The starting design was a nanobody modelled against the RNA 2',3'-cyclic phosphodiesterase of Aquifex aeolicus. All structures and binding effects described here were computed, and none were measured. Residues are numbered sequentially along each chain, without an antibody scheme.

Target: MKVVRAFVGFFTSKSINEVAERIKKEVDLKIMGKWVEPQNVHMTLQFLGDITEAQAIEVIKNLQEISKKNIPFRIKYKGLGVFPDVKRPRVLWIGVSEGANKLTNLAKEVARLNAKKGIIPKNSKNFVPHVTICRIKSYDRKTLNELLRKYRTVEFGEDEVNKIALISSTLTSVGPIYTVVEEFYLGG

Starting binder: QVQLVESGGGMVQPGGSLRLSCAASGFTFSSYDMSWVRRAPGKGPEWVSTIDSSGDYTYYADSVKGRFTISRDNAKNTLYLQMNSLKPEDTALYYCARDMAESGSGTDFDHWGQGTQVTVSS

Predicted starting complex, target first:
């Protein structure tokens, strides 16, 4: 059975795509890991994992339905955070202020439709809007704490959320390659 | 339904080794980060180690770095924890857990196994 690793989401605008590189330079090796390349910066609405072609077809049908029922909206990128928590920082991310509730509602609708008939099991209760900029392997605690404090109220940019996509990923020797399988513009 | 079944626990002397296994079913194992969590007698849960979905990134609590090695076999849907140089303070019930931190779900772990007991004593 042929599978592809995929998620539902969208790529971010150029205004924030280079934040990872700027922060990487600022921390000067005191936070090390996989820093996200500008072309790979994205918002995930639902991680799907490995899905079959049949499951992908159903996700695509669901995204088309969702796109008709939603209109474009603005989001503002603000602040830095970590998952799962500051004691165990594994992922460094950019947060969302304006539009966070609309993103959360969109993610819930995506998950709800994809869970129908057990096609994609529903497995998330709380969505936190975020844009990953680094998968942390090692860090200096003082540097990380100062970074999080410094950027707590900083706005990095904004986007209009006007499309949603099924995006597949393929790991290569130089990192992941993301391919848009299908995308739909939100109605309006 | 998600099932996680740990095995491989037992009694060993200090300095000994054990290899824990966790058989996963009911979900696409290769799509999820996985963790080991332990609970010592009378204490709350303590995170031990995490491995990302592909196996490329591993993370360890300071107390186990250099002694424990997490690994996974996505073809067999199995998570492993190789524990070397065991100490009495490693005595605990060890759980396999599906890790949700990267998904943005707001919870660390959404499913747990029943646990396997590791006892390190002279």
């Amino acid at each position: 059975m042929k599978v592809v690793r995929a998620f539902v989401g969208f790529f971010t605008s150029k205004s924030i795509n280079e934040v990872a590189e700027r922060i990487k330079k600022e921390v000067d090796l005191k936070i090390m890991g996989k820093w996200v390349e500008p072309q790979n910066v994205h918002m995930t609405l639902q991680f799907l994992g490995d899905i079959t072609e049949a499951q992908a077809i159903e996700v695509i049908k669901n995204l088309q339905e969702i796109s008709k029922k939603n209109i474009p909206f603005r989001i503002k990128y603000k602040g830095l955070g970590v998952f799962p928590d500051v004691k165990r920082p594994r992922v460094l991310w950019i947060g969302v202020s304006e539009g966070a509730n609309k993103l959360t509602n969109l993610a819930k609708e995506v998950a709800r439709l994809n869970a129908k008939k057990g096609i994609i099991p529903k497995n998330s209760k709380n969505f936190v809007p975020h844009v990953t900029i680094c998968r942390i392997k090692s860090y200096d605690r003082k540097t990380l704490n100062e970074l999080l404090r410094k950027y707590r109220t900083v706005e990095f940019g904004e986007d209009e959320v006007n499309k949603i996509a099924l995006i597949s990923s393929t790991l290569t020797s130089v990192g992941p390659i993301y391919t848009v399988v299908e995308e739909f513009y939100l109605g309006g | 339904q998600v099932q996680l079944v740990e095995s491989g626990g037992g009694m060993v002397q200090p300095g000994g080794s054990l290899r824990l296994s966790c058989a996963a079913s009911g979900f696409t194992f290769s799509s999820y980060d996985m963790s080991w969590v332990r609970r010592a007698p009378g204490k709350g849960p303590e995170w031990v180690s995490t491995i990302d979905s592909s196996g490329d990134y591993t993370y360890y609590a300071d107390s186990v770095k250099g002694r424990f090695t997490i690994s996974r076999d996505n073809a067999k849907n199995t998570l492993y924890l190789q524990m070397n140089s065991l100490k009495p303070e490693d005595t605990a019930l060890y759980y396999c857990a599906r890790d949700m931190a990267e998904s943005g779900s707001g919870t660390d772990f959404d499913h747990w196994g029943q646990g396997t007991q590791v006892t390190v004593s002279s």

The binder's CDR1 lay beside target Arg5, Gly49 and Asp50, while Tyr57 and Tyr59 of CDR2 hydrogen-bonded to the target backbone. Acidic side chains met a basic patch: binder Asp33 and Asp99 paired with target Arg90, Glu102 with target Arg135, and Asp108 with target Arg88. CDR3 also formed backbone hydrogen bonds with target Asn126 and Val128.

## Trial 1: Asp33Glu and Ser105Trp

With the starting design as the baseline, Asp33Glu in CDR1 and Ser105Trp in CDR3 lowered predicted affinity. Glu33 kept the salt bridge to target Arg90 and added one to Lys137. Ser105 had touched target Ser124 and bonded to the Asn126 backbone, whereas tryptophan lay against Phe47, Phe127 and their neighbours. The binder shifted, and its Tyr57 lost hold of target Lys34. That shift may have outweighed the gains, though neither substitution could be blamed alone. Both were dropped.

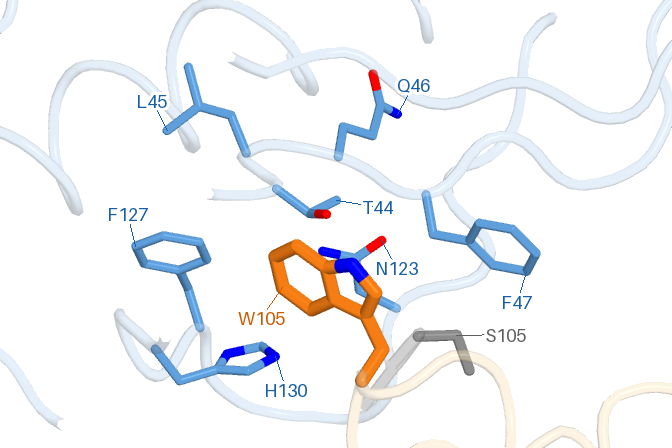
Ser105Trp near target Phe47, Phe127 and His130, with the old binder overlaid on the new pose (old side chain gray, new orange, target residues blue). Each close-up shows one of several predicted models, with close polar atoms joined by dashes; the discussion ignores those that don't recur across predictions.

## Trial 2: Ser103Tyr

Ser103Tyr seemed to enhance modelled affinity and joined the baseline. This CDR3 serine had only grazed target His130. Tyrosine reached further, resting against target Phe47 and hydrogen-bonding to Arg5, so its ring probably covered nonpolar surface that serine could not.

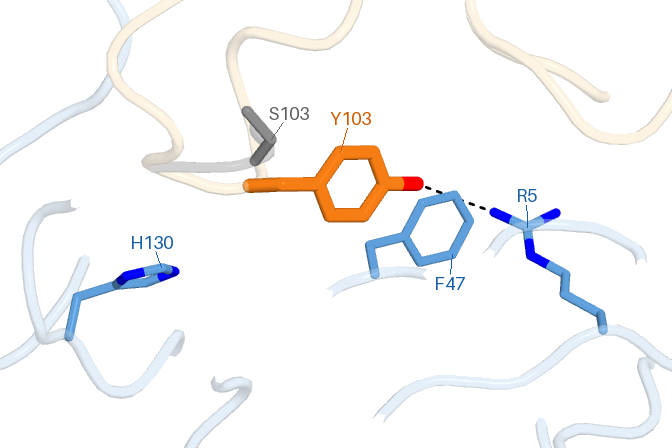
Ser103Tyr with target Arg5, Phe47 and His130.

## Trial 3: Ser31Tyr, Tyr59Trp and Ser105Trp

Together, Ser31Tyr, Tyr59Trp and Ser105Trp hurt predicted binding and were discarded. In CDR1, position 31 traded hydrogen bonds with target Arg5 and Asp50 for contact with Leu171. Trp59 stayed against target Arg90 but lost tyrosine's bond to the Ile136 backbone. Trp105 met target Gln46 and Phe47, where serine had skimmed the Asn123 loop. Bonds to the backbone of target Lys34 and Val128 also disappeared, suggesting that added bulk had cost polar anchoring.

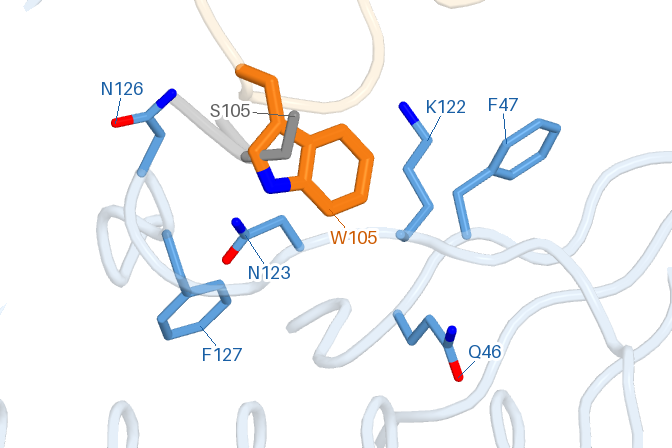
Ser105Trp with target Gln46, Phe47, Asn123 and Phe127.

## Trial 4: Phe27Arg, Ser31Tyr and Ser105Trp

The combination of Phe27Arg, Ser31Tyr and Ser105Trp was expected to improve binding, and it became the baseline. In CDR1, Arg27 merely brushed target Met1, where phenylalanine had had no lasting contact. Tyr31 retained serine's backbone bond to target Arg5, added a bond to Val3 and lay across Val4 and Asp50. Trp105 replaced serine's faint contacts by settling among target Ala107, Lys108, Ala111 and Phe127 and bonding to the Leu45 backbone. Such a site suits an indole, a broad nonpolar ring system with a hydrogen-bond donor.

Trial 3 had shared Tyr31 and Trp105, so their fit apparently depended on keeping Tyr59, introducing Arg27, or both.

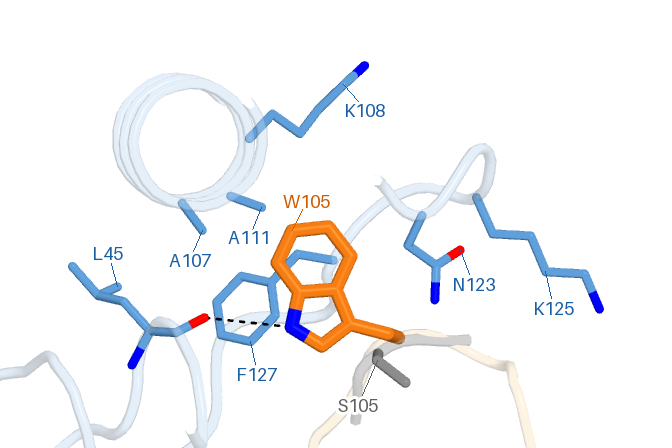
Ser105Trp with target Leu45, Ala107, Lys108, Ala111 and Phe127.

## Trial 5: Thr107Val

The Thr107Val form probably performed worse than the baseline in the predictions and was set aside. This CDR3 threonine had lightly touched target Asn123 and Lys125, and valine pressed more closely on Asn123. Losing a hydroxyl in such polar surroundings may have cost more than the contact returned.

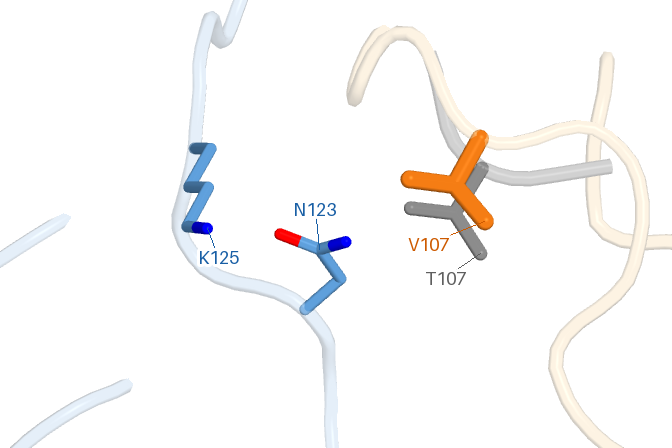
Thr107Val with target Asn123 and Lys125.

## Trial 6: Phe109Tyr

Relative to the baseline, Phe109Tyr lowered computed affinity and was not kept. The CDR3 phenylalanine had had no stable target partner, while tyrosine hydrogen-bonded to target Arg88. However, binder Thr28 lost its contacts with target Asp50, and Tyr31 left target Val4. These distant losses may have offset the new bond.

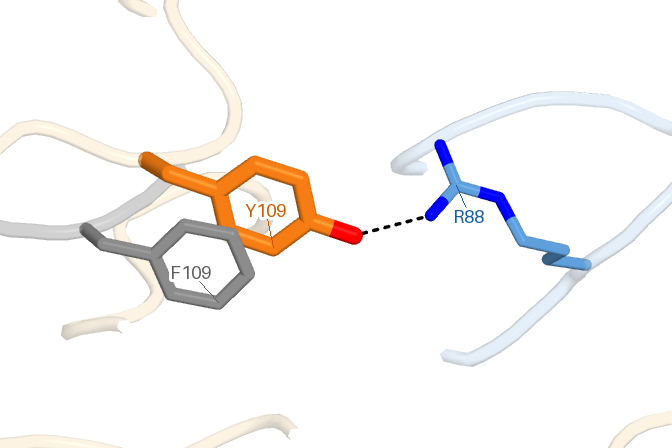
Phe109Tyr with target Arg88.

## Trial 7: Tyr103Met

Tyr103Met seemed to diminish predicted affinity sharply, so tyrosine stayed. Methionine still touched target Phe47, but the binder moved, and its Tyr31 lost contacts with target Val4, Arg5 and Asp50. A rigid ring at 103 may have steadied the whole pose in a way that a flexible chain could not.

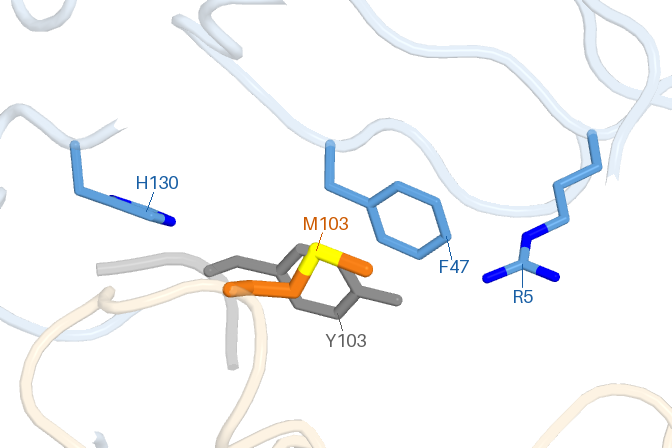
Tyr103Met with target Arg5, Phe47 and His130.

## Trial 8: Asp108Glu

The Asp108Glu substitution helped modelled binding and was carried forward. Both acids formed a salt bridge with target Arg88. Glutamate's extra methylene perhaps gave CDR3 room to settle, since binder Glu102 gained a backbone hydrogen bond to target His130 and Trp105 reached target Ser124.

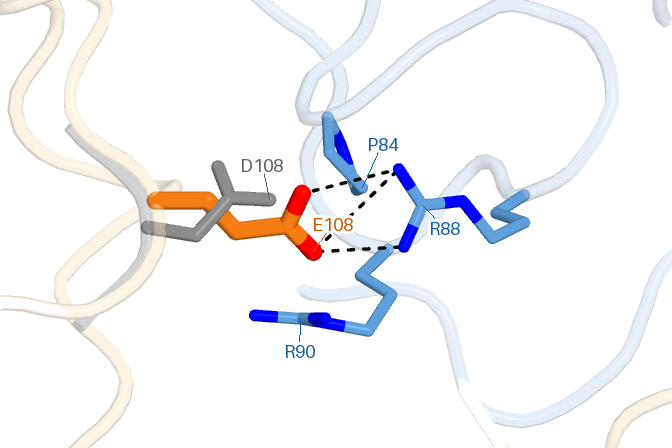
Asp108Glu with target Pro84, Arg88 and Arg90.

## Trial 9: Ser53Pro

Ser53Pro was expected to leave binding about as it was, and the baseline stood. Proline gave this previously unengaged CDR2 position a nonpolar contact with target Leu171, and binder Arg27 engaged target Met1 and Val3. The CDR3 contacts gained in trial 8 vanished, however, so the changes plausibly cancelled.

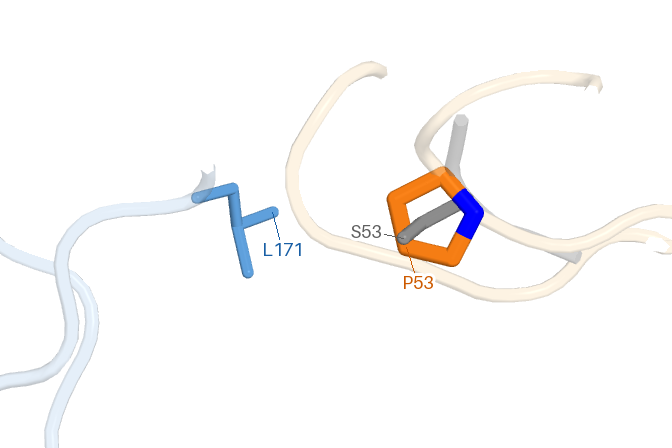
Ser53Pro with target Leu171.

## Trial 10: Tyr31Trp

Against the target, the Tyr31Trp form was predicted to perform worse than the baseline and was dropped. Tryptophan kept tyrosine's contacts with target Val4, Arg5 and Asp50 and added Val3. Meanwhile binder Tyr32 left target Gly49, Thr50 lost its bond to target Arg90, and Asp33 switched from target Arg135 to Arg90. The larger ring may have fitted only by disturbing other contacts.

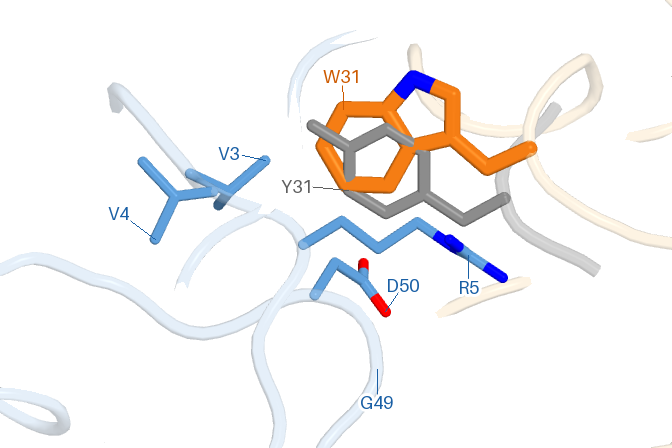
Tyr31Trp with target Val3, Val4, Arg5, Gly49 and Asp50.

## Trial 11: Trp105Gln and Glu108Trp

Compared with the baseline, Trp105Gln with Glu108Trp greatly lowered predicted affinity, and neither was retained. Gln105 engaged target Ser124 but gave up the Leu45 bond and the site around Ala111 and Phe127. Trp108 leaned on target Pro84 and Arg88 without the charge for a salt bridge. Both losses could have mattered, but their shares were not separable.

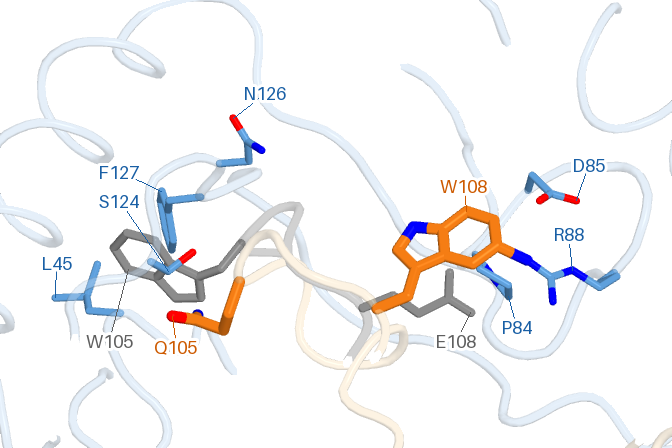
Trp105Gln and Glu108Trp with target Leu45, Pro84, Arg88, Ser124 and Phe127.

## Trial 12: Arg27Phe and Phe109Tyr

Arg27Phe with Phe109Tyr seemed to enhance computed affinity slightly, and both entered the baseline. Arg27 had by then formed a salt bridge with target Asp50 and a hydrogen bond to Gln55. The restored phenylalanine scarcely reached Asp50, but binder Thr28 gained a backbone bond to it. Position 109 went from no lasting contact to grazing target Arg88. These contacts did not clearly explain the gain, and Phe109Tyr alone had fared worse on an earlier baseline.

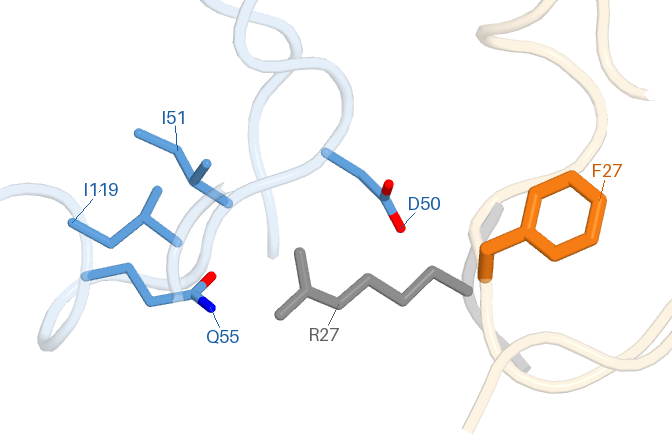
Arg27Phe with target Asp50, Ile51, Gln55 and Ile119.

## Trial 13: Gly106Thr

The Gly106Thr substitution was roughly neutral for predicted binding and was not adopted. Unlike the unengaged CDR3 glycine, threonine lay against target Asn126 and paired with its backbone. Other contacts formed too, while binder Thr50 lost its bond to target Arg90. A busier interface did not imply higher predicted affinity.

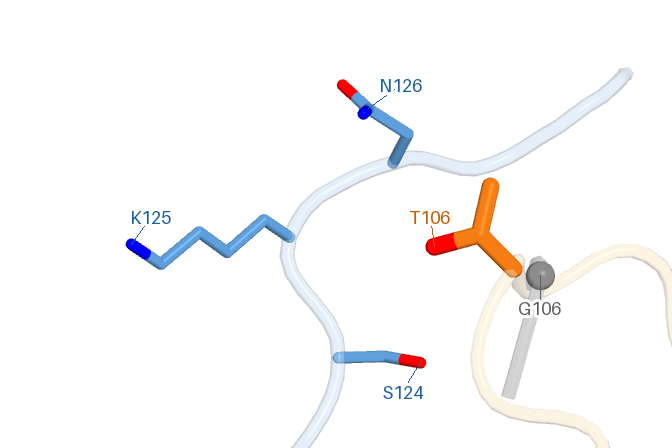
Gly106Thr with target Ser124, Lys125 and Asn126.

## Trial 14: Ser53Pro, Asp56Glu and Glu108Asp

Ser53Pro, Asp56Glu and Glu108Asp together were expected to leave binding much the same, so the baseline remained. Pro53 again met target Leu171. In CDR2, Glu56 turned a glancing contact with target Lys137 into a salt bridge, while Asp108 preserved the bridge to target Arg88. Given trial 8, shortening residue 108 may have masked a gain elsewhere.

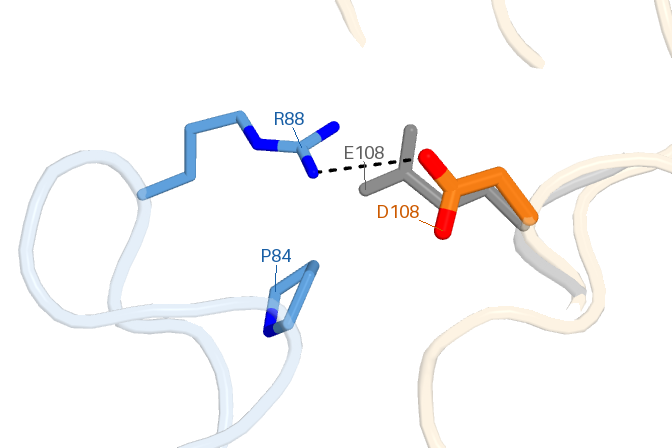
Glu108Asp with target Pro84 and Arg88.

## The resulting design

The best design came from trial 12 and was predicted to bind far better than the start, with a confidently modelled interface. It carried Ser31Tyr, Ser103Tyr, Ser105Trp, Asp108Glu and Phe109Tyr.

Final binder: QVQLVESGGGMVQPGGSLRLSCAASGFTFSYYDMSWVRRAPGKGPEWVSTIDSSGDYTYYADSVKGRFTISRDNAKNTLYLQMNSLKPEDTALYYCARDMAEYGWGTEYDHWGQGTQVTVSS

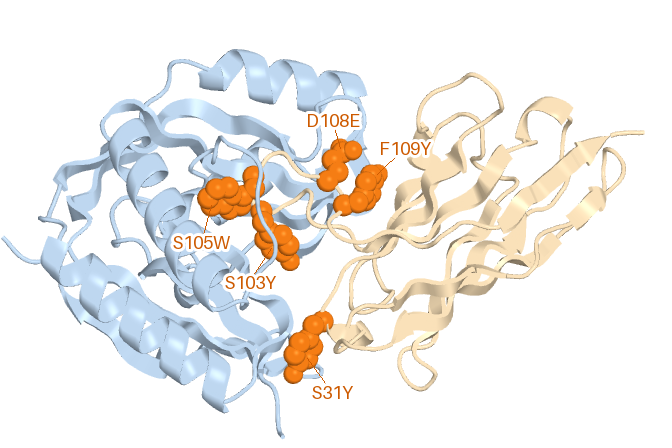
The final complex, with the target pale blue, the binder pale orange and side chains that differ from the start as orange spheres.

## What the predictions favored

The predictions favored well-seated aromatic side chains on the binder: Tyr31 against target Val3 to Arg5, Tyr32 and Tyr103 against target Phe47, and Trp105 beside target Ala111 and Phe127, bonded to the Leu45 backbone. Binder Tyr57 and Tyr59 supplied further bonds to the target backbone.

The basic patch was matched by binder acids, with Asp99 facing target Arg90, Asp33 and Glu102 facing target Arg135, and residue 108 facing target Arg88. Glutamate was preferred at 108 when tested alone.

The predictions disfavored methionine at 103, tryptophan at 31 and probably valine at 107, as well as the combinations containing Glu33 or Trp59. Removing Trp105 and the acid at 108 together was especially costly. Added contacts tended to help predicted binding when they left the existing anchors in place.